# Mutating a minibinder against an Actinomycetota dehydratase

The target was a dehydratase from Actinomycetota.

Target sequence: MEPRPRPDAVQEPRRARRARADLREAQGVTDKGAPDLDSFPLIAKGNKYEDFAVDQTMTHHWGRTLTRADNVAFSTATCAWLPLHLNVEYARSQGHPDMVINPMLVLCTTVGLSVEDLSESGGPFLGIDDCVFLRPVYPGDTITASSRVVEMRPSASKPGVGIVTWHTTACNQHGEPVIELVRTNLVAARGDGPSTSSARKDHA

Starting binder sequence: MDEYLESLNDNFRLAQLVAENPDDLELVKEVIDEAKRRNHPNFPDFVFFLFFLLGSSISPEIFDLLEEARR

Backbone model:
């Protein structure tokens, strides 16, 4: 007789403790001379409407190096069979030093770098305006992004929600702008419990 | 290099015009034809920008026009 499978819900507290223990161990085991983790400043995650101010600037953390493999994978997954993005010899014949990183990958990377600071709860659903490509991007380039609040107002139709517009610029590793764009999101205001789903509200 | 960026930005602006007026099929046809004429070697960039901007709002008519123009 086969044993009954057990539901994983009974094991979630043990799995959560193991995951936290593993994370703590990884944070405490670094190269020689690892910095004191308690000396690092804590950075708030998921800005609320009241955390923004017109003309405020933010440098988004991290950055991302775009590789030839990333470019080929993105172009293949999106069925972008353009030789400029997939054929180095063709790209060189057109005056580029290498295949050109797909401009949609540059755009998506730029938006993705900004999400934690601007729109972690919502994403860029309201639209992207005034996008300008300023410089080609090539494999090996590292993209960093920063944003400035252009406009903000409370939503007239949705209590507890604001509307924020940002201008975002991404630069390569030499500080040269490669793309800029303007986007607008709904942003939750502080205070009343951010849960919008009844399943999520039960967790509070 | 300047010519590439000019074509790329032109393609994005033309795609944006379609995305802002997705129900005006006469305008959509005119813009698609103009993008193909202006930016022939880089016309597929226009198509990708339009897919990105419209997402699930692409009507069957627009989809057919895009697929026909990509030939």
């Amino acid at each position: 007789m086969e044993p009954r499978p057990r539901p994983d819900a009974v094991q979630e507290p043990r799995r959560a403790r193991r995951a936290r223990a593993d994370l703590r161990e990884a944070q405490g085991v670094t190269d020689k001379g690892a910095p004191d983790l308690d000396s690092f400043p804590l950075i708030a995650k998921g800005n609320k409407y009241e955390d923004f101010a017109v003309d405020q600037t933010m440098t988004h953390h991290w950055g991302r190096t775009l590789t030839r493999a990333d470019n080929v994978a993105f172009s293949t997954a999106t069925c972008a069979w353009l030789p400029l993005h997939l054929n180095v010899e063709y790209a060189r014949s057109q005056g580029h030093p290498d295949m050109v990183i797909n401009p949609m990958l540059v755009l998506c990377t730029t938006v993705g770098l900004s999400v934690e600071d601007l729109s972690e709860s919502g994403g860029p659903f309201l639209g992207i305006d005034d996008c300008v490509f300023l410089r080609p991007v090539y494999p090996g380039d590292t993209i960093t992004a920063s944003s400035r609040v252009v406009e903000m107002r409370p939503s007239a139709s949705k209590p507890g929600v604001g509307i924020v517009t940002w201008h975002t610029t991404a630069c390569n590793q030499h500080g040269e702008p490669v793309i800029e764009l303007v986007r607008t999101n709904l942003v939750a205001a502080r205070g009343d419990g951010p849960s919008t789903s009844s399943a999520r509200k039960d967790h509070a | 290099m300047d010519e590439y960026l000019e074509s790329l930005n032109d393609n994005f602006r033309l795609a944006q015009l379609v995305a802002e007026n997705p129900d005006d099929l006469e305008l959509v046809k005119e813009v698609i034809d103009e993008a193909k004429r202006r930016n022939h070697p880089n016309f597929p960039d226009f198509v990708f920008f339009l897919f990105f901007l419209l997402g699930s709002s692409i009507s069957p008519e627009i989809f057919d026009l895009l697929e026909e123009a990509r030939r």

All structures and binding outcomes described here were predicted by computer, not measured.

## 1. Positions 1, 5, 12 and 13

When Met1 to Gly, Leu5 to Arg, Phe12 to Leu and Arg13 to Gln were introduced into the binder, the predicted complex was far weaker. No reliable pose emerged, so the starting design remained the baseline. Leu5 had lain along the target's Phe133 to Pro136 segment, Met1 against its Pro136, and Phe12 against its Cys131 and Phe133. Thinning this nonpolar surface and adding a charge probably both hurt.

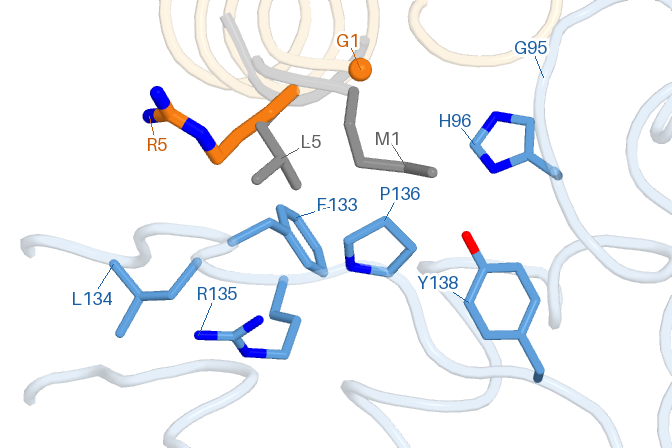
Leu5 to Arg and Met1 to Gly near the target's His96, Phe133 and Pro136, with old side chains gray, new ones orange and target residues blue. Throughout, dashed lines are the polar contacts of just the one model drawn; some don't hold up in repeat predictions, and the text doesn't count them.

## 2. Positions 1, 4, 9 and 12

The mutant carrying Met1 to Lys, Tyr4 to Gln, Asn9 to Arg and Phe12 to Leu showed much poorer predicted binding. It could not be placed with confidence. Tyr4 had rested against the target's Leu84, His96, Val100 and Pro136, while Asn9 had hydrogen-bonded to the backbone of its Phe133. Glutamine lacks the broad ring, and arginine may be too long for that bond.

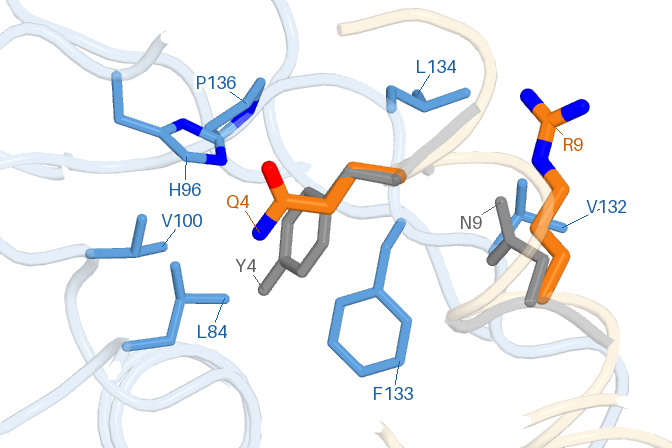
Tyr4 to Gln and Asn9 to Arg, overlaid on the baseline pose, near the target's Leu84, Val100 and Phe133.

## 3. Positions 8 and 12

Swapping in Leu8 to Lys and Phe12 to Leu left a far weaker predicted binder. Its position on the target was uncertain. Leu8 had touched the target's Pro103 and Phe133, a nonpolar setting where a charge would be costly to bury. Phe12 to Leu had now accompanied three large losses, though never on its own.

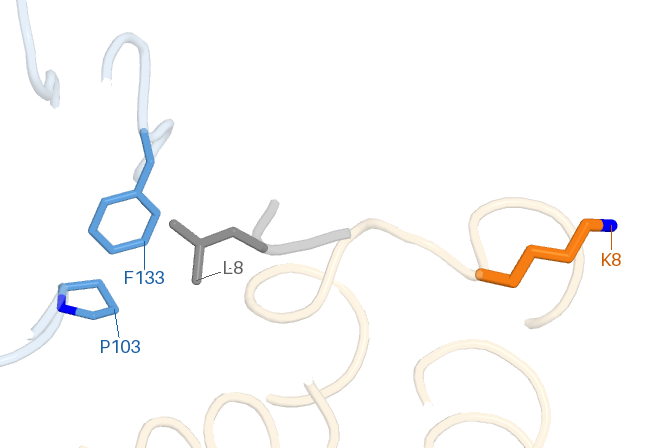
Leu8 to Lys, overlaid on the baseline pose, beside the target's Pro103 and Phe133.

## 4. Positions 5 and 16

The computed outcome of Leu5 to Ser and Gln16 to Asn was a less stable complex. Ser5 still touched the target's Leu134 and hydrogen-bonded to its Arg135 backbone, but no longer reached its Phe133 or Pro136. The shorter Asn16 lost the bond to the target's Ile128 backbone. New contacts, including a bond from the binder's Asp45 to the target's His85, apparently did not compensate.

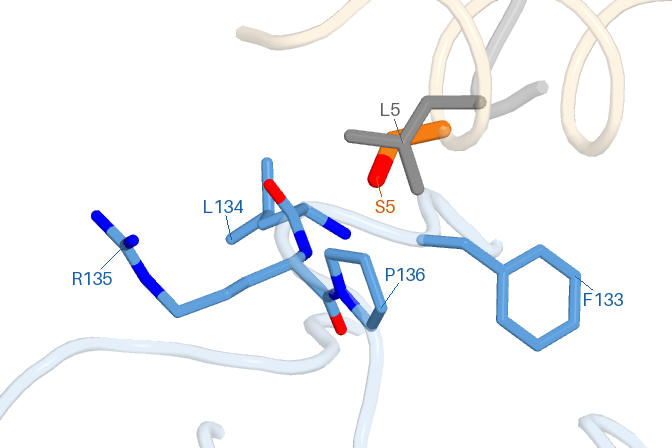
Leu5 to Ser beside the target's Phe133, Leu134, Arg135 and Pro136.

## 5. Positions 13 and 27

When Arg13 to Glu and Leu27 to Lys were introduced, the modelled complex was weaker. Neither position touched the target consistently, before or after, and the binder's Asp45 even gained a hydrogen bond to the target's His85. The contacts did not explain the loss, although altered charge or helix stability might have contributed.

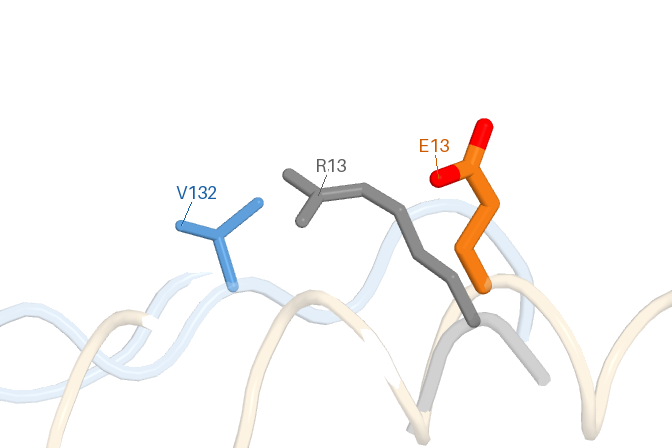
Arg13 to Glu near the target's Val132.

## 6. Positions 8, 49 and 70

The mutant with Leu8 to Trp, Phe49 to Asp and Arg70 to Asn showed far poorer computed binding. No dependable pose was found. Phe49, in the third helix, had covered the target's Pro103, Met104 and Phe133, a greasy patch ill suited to a carboxylate. Tryptophan may also have crowded the adjoining space held by Leu8. Arg70 had only grazed the target's Cys79.

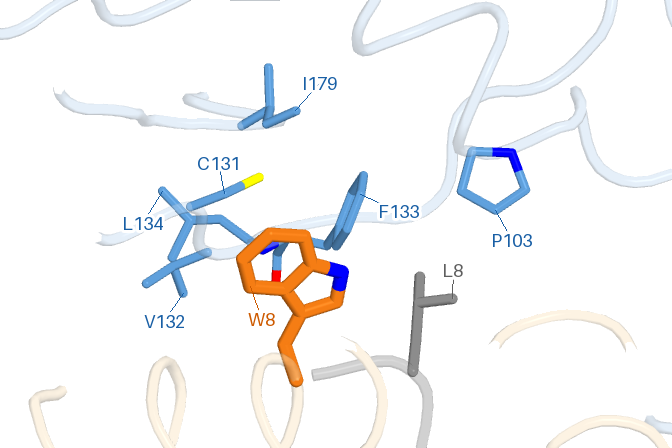
Leu8 to Trp, overlaid on the baseline pose, near the target's Pro103, Cys131 and Phe133.

## 7. Positions 5 and 49

Swapping in Leu5 to Glu and Phe49 to Tyr gave a binder predicted to be much weaker. It too lacked a convincing pose. Both original side chains had touched the target's Phe133. Glutamate brought a charge and tyrosine a hydroxyl to that nonpolar surface, and either could have paid a penalty for shedding water.

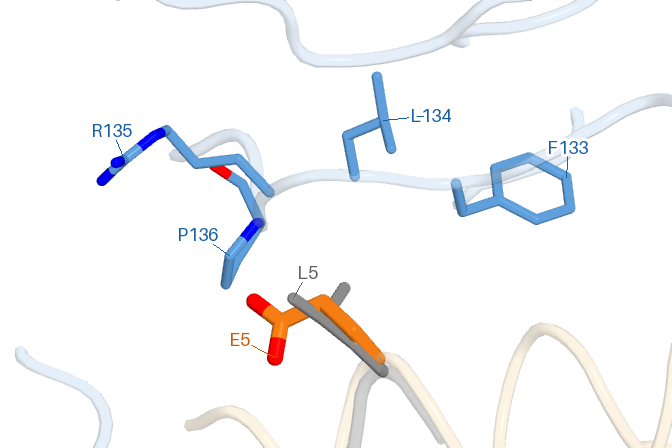
Leu5 to Glu alongside the target's Phe133 to Pro136 segment.

## 8. Positions 12, 41 and 48

The predicted outcome of Phe12 to Trp, Pro41 to Lys and Phe48 to Gln was a more stable complex, and this mutant became the baseline. Trp12 kept the contacts with the target's Cys131 and Phe133 and extended to its Leu107 and Ile128. Phe48 had leaned on the target's Thr78, Ala80 and Met104; Gln48 still touched that methionine and hydrogen-bonded to the target's Thr78 and Asn102. Lys41 brushed the target's Leu82. Broader nonpolar coverage and well-matched polar groups offered a plausible joint explanation.

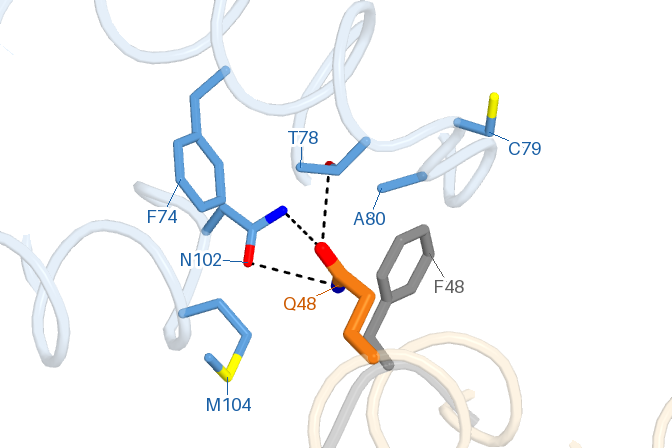
Phe48 to Gln near the target's Thr78, Ala80, Asn102 and Met104.

## 9. Positions 5, 9, 48 and 49

When Leu5 to Gln, Asn9 to Phe, Gln48 to Leu and Phe49 to Pro were introduced, the predicted complex was much weaker. The mutant found no well-defined placement. Phenylalanine and leucine could not supply the side-chain hydrogen bonds of Asn9 and Gln48, and two nonpolar partners of the target's Phe133 were gone. Proline may also have distorted the third helix.

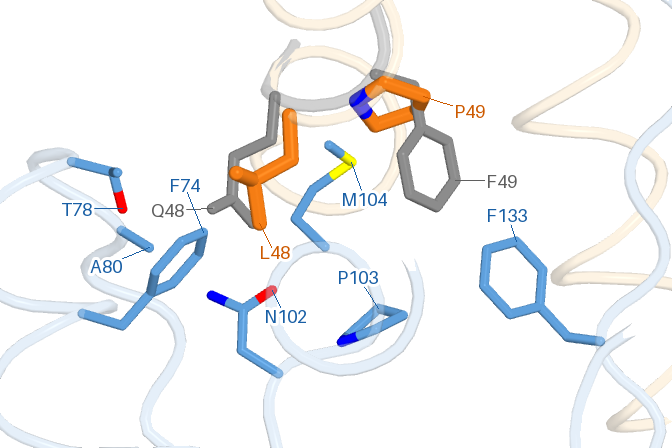
Gln48 to Leu and Phe49 to Pro, overlaid on the baseline pose, near the target's Thr78, Asn102, Met104 and Phe133.

## 10. Positions 1, 2, 44 and 45

The mutant combining Met1 to Ser, Asp2 to Asn, Pro44 to Gln and Asp45 to Ile showed better predicted binding and became the baseline. Gln44 retained contact with the target's Leu82 and added a hydrogen bond to its Cys79 backbone. Ile45 traded a bond to the target's His85 for packing against its Leu82 and Pro103. Ser1 gave up a contact with the target's His96, and position 2 stayed clear. The gain probably arose at positions 44 and 45, though neither was isolated.

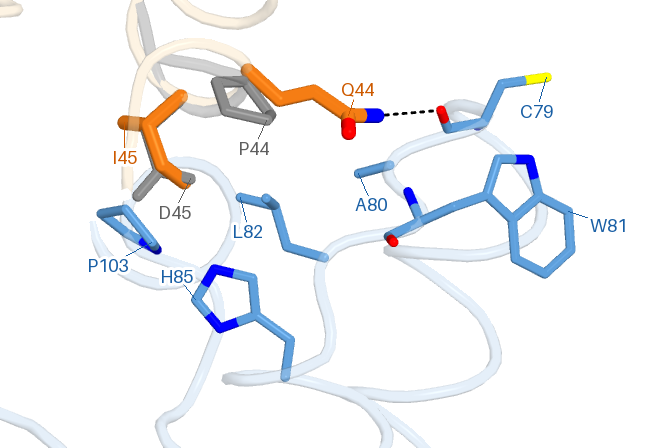
Asp45 to Ile and Pro44 to Gln near the target's Cys79, Leu82, His85 and Pro103, with the old binder overlaid on the new pose.

## 11. Positions 4 and 24

Swapping in Tyr4 to Val and Asp24 to Asn left the binder far weaker in the prediction. No trustworthy pose remained. Asp24 lay in a loop without lasting target contact, so the tyrosine was the likelier cause. Valine is nonpolar but was probably too small to span the target's Leu84, His96, Val100 and Pro136.

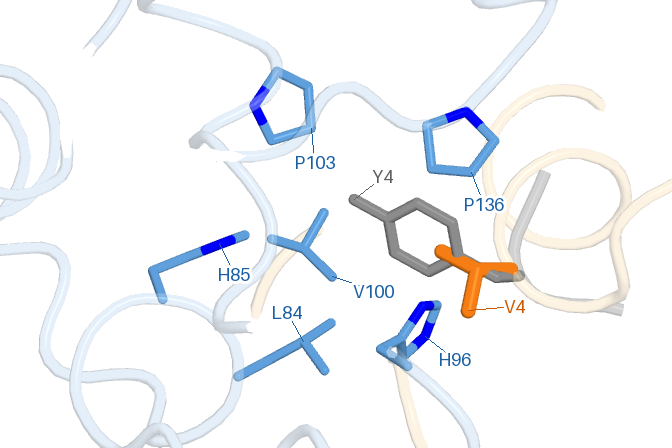
Tyr4 to Val among the target's Leu84, His96, Val100 and Pro136.

## 12. Positions 27 and 45

The modelled outcome of Leu27 to Phe and Ile45 to Asn was an essentially unchanged complex, and the baseline stood. Position 27 remained off the interface. Asn45 lost contact with the target's Leu82, kept its Pro103 and hydrogen-bonded to its His85. This site seemed to accept either nonpolar packing or a polar bond.

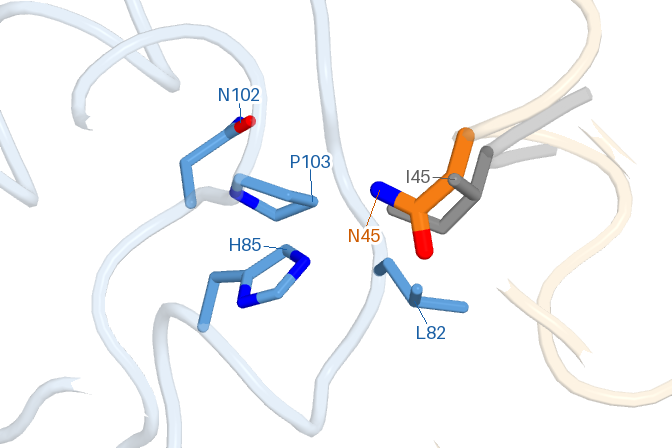
Ile45 to Asn near the target's Leu82, His85 and Pro103.

## 13. Positions 17 and 20

When Leu17 to Tyr and Glu20 to Asp were introduced, predicted binding was about the same, and neither was kept. These first-helix positions had no persistent target contact in either form. Elsewhere, Gln48 gained contact with the target's Ala80 while Ile45 slipped off its Pro103, with little apparent net effect.

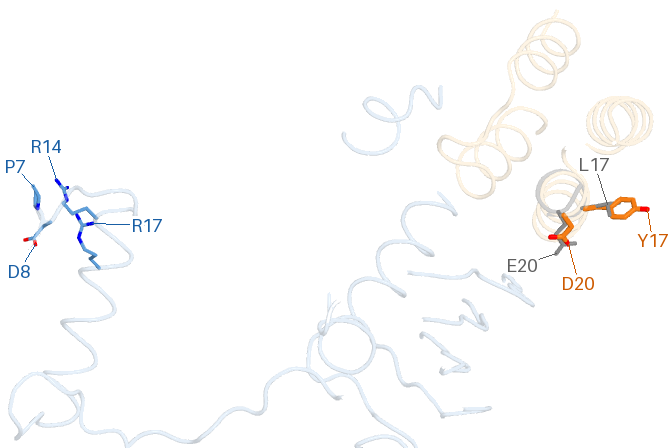
Leu17 to Tyr and Glu20 to Asp, shown with the target's Pro7, Asp8, Arg14 and Arg17.

## 14. Positions 44 and 52

The mutant bearing Gln44 to Arg and Phe52 to Leu showed poorer computed binding. Arg44 merely skimmed the target's loop and lost the bond to its Cys79 backbone. Leu52 still met the target's Met104 and Leu107 but, being smaller, no longer reached its Phe125 or Ile128. Gln16 also lost its hydrogen bond, which in this baseline went to the target's Asp129 backbone. Any of these losses could have mattered.

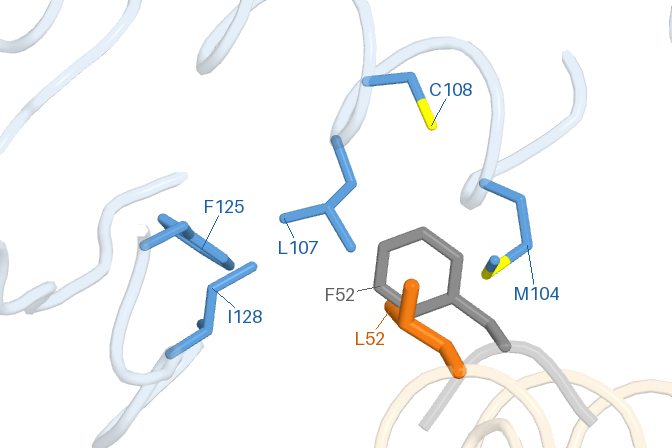
Phe52 to Leu near the target's Met104, Leu107, Phe125 and Ile128.

## 15. Positions 13 and 44

Swapping in Arg13 to Glu and Gln44 to Pro produced a weaker predicted binder. Proline still touched the target's Leu82 but could not donate a hydrogen bond to its Cys79 backbone. Gln16 lost its bond as well, and Ile45 left the target's Pro103. Glu13 made no lasting contact, yet it had now appeared in two losses, so an indirect effect remained possible.

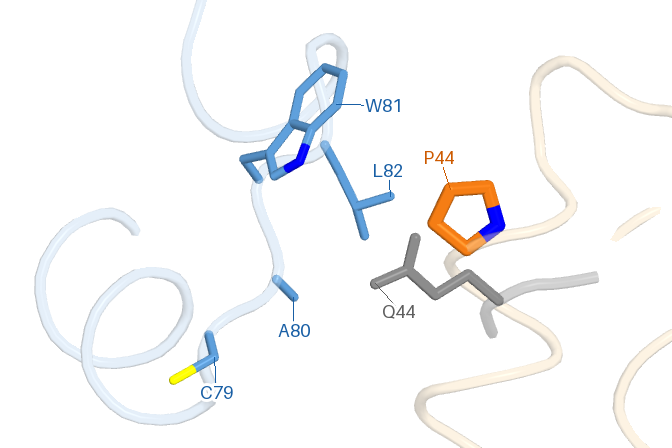
Gln44 to Pro beside the target's Cys79, Ala80, Trp81 and Leu82.

## 16. Positions 12, 24 and 41

The predicted outcome of Trp12 to Asn, Asp24 to Trp and Lys41 to Asn was a greatly destabilized complex. Of the tryptophan's partners on the target, Asn12 kept only Phe133. The binder shifted: Phe49 left the target's Pro103 and Phe133, Gln16 lost its bond, and Glu20 approached the target's like-charged Asp129. Position 41 switched its hydrogen bond from the target's Gln94 to its Tyr90, while Trp24 stayed clear. The large ring at position 12 had probably anchored the pose.

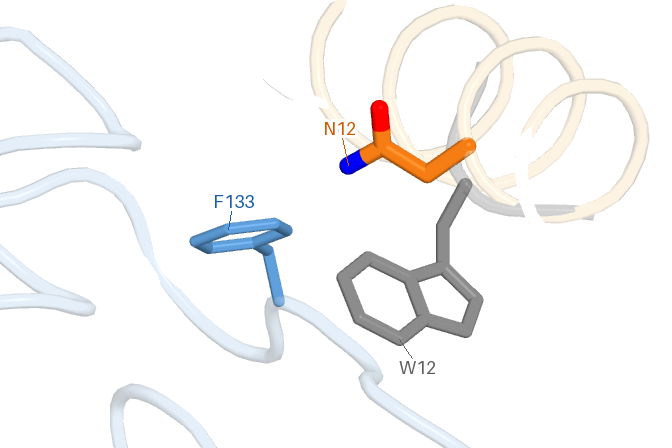
Trp12 to Asn beside the target's Phe133, with the old binder overlaid on the new pose.

## 17. Positions 8, 44 and 45

When Leu8 to Asn, Gln44 to Asn and Ile45 to Met were introduced, the computed complex was weaker. Asn8 kept the target's Phe133 but lost its Pro103. Asn44, one carbon shorter than glutamine, no longer bonded to the target's Cys79 backbone. Met45 preserved the contacts of isoleucine, making the other two mutations the likelier causes.

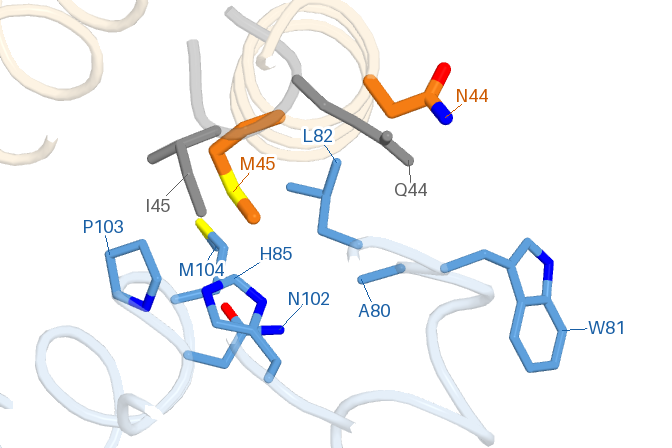
Ile45 to Met and Gln44 to Asn near the target's Ala80, Leu82 and Pro103.

## 18. Positions 42 and 57

The mutant with Asn42 to Tyr and Ser57 to Arg showed better predicted binding and became the baseline. Asn42 had grazed the target's Leu84, and Tyr42 lightly touched both that residue and its Leu82. Position 57, also in a loop, made no consistent contact either way, and Gln44 ceased packing against the target's Leu82. These small changes did not clearly account for the gain.

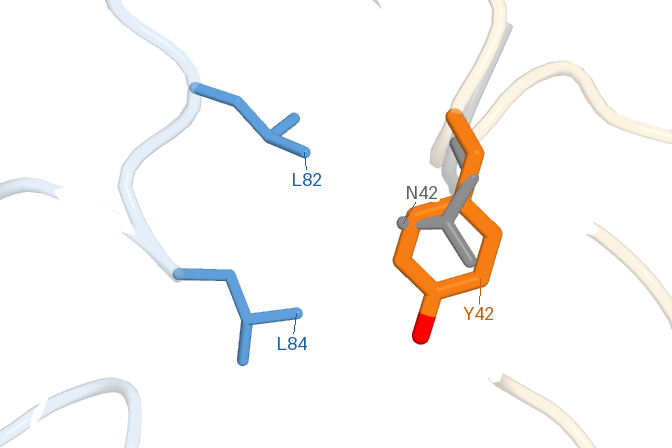
Asn42 to Tyr beside the target's Leu82 and Leu84.

## The resulting design

The best design combined the mutations of mutants 8, 10 and 18. It was predicted to bind far better than the starting design, with a confidently modelled interface.

Final binder sequence: SNEYLESLNDNWRLAQLVAENPDDLELVKEVIDEAKRRNHKYFQIFVQFLFFLLGSRISPEIFDLLEEARR

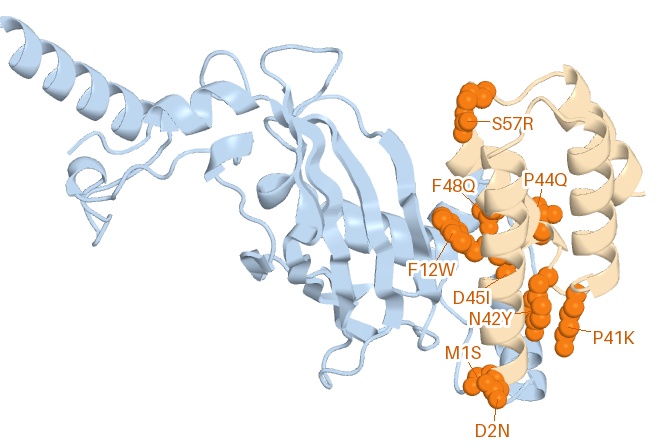
The whole final complex, with the target pale blue, the binder pale orange and side chains that differ from the start as orange spheres.

## What the target wanted from a binder

The predictions favored a nonpolar core built from the binder's first and third helices, although mutations always came in groups and individual roles were inferred. Leu5, Leu8, Trp12 and Phe49 surrounded the target's Phe133. Trp12 and Phe52 covered its Leu107 and Ile128, and Tyr4 lay against its Leu84 and Val100. The preferred side chains were aromatic at binder positions 4, 12, 49 and 52, and leucine at 5 and 8.

Around this core, the predictions favored polar side chains of suitable reach. Asn9, Gln16 and Gln44 bonded to the target's backbone at Phe133, Asp129 and Cys79, respectively, while Lys41 bonded to its Gln94 and Gln48 to its Thr78. Binder position 45 accepted isoleucine or asparagine, and Tyr42 with Arg57 was favored for unclear reasons.

The changes to avoid, judging from these predictions, were charged or polar groups in the core, smaller replacements for the aromatic residues, shortening of Gln16 or Gln44, and possibly glutamate at binder position 13.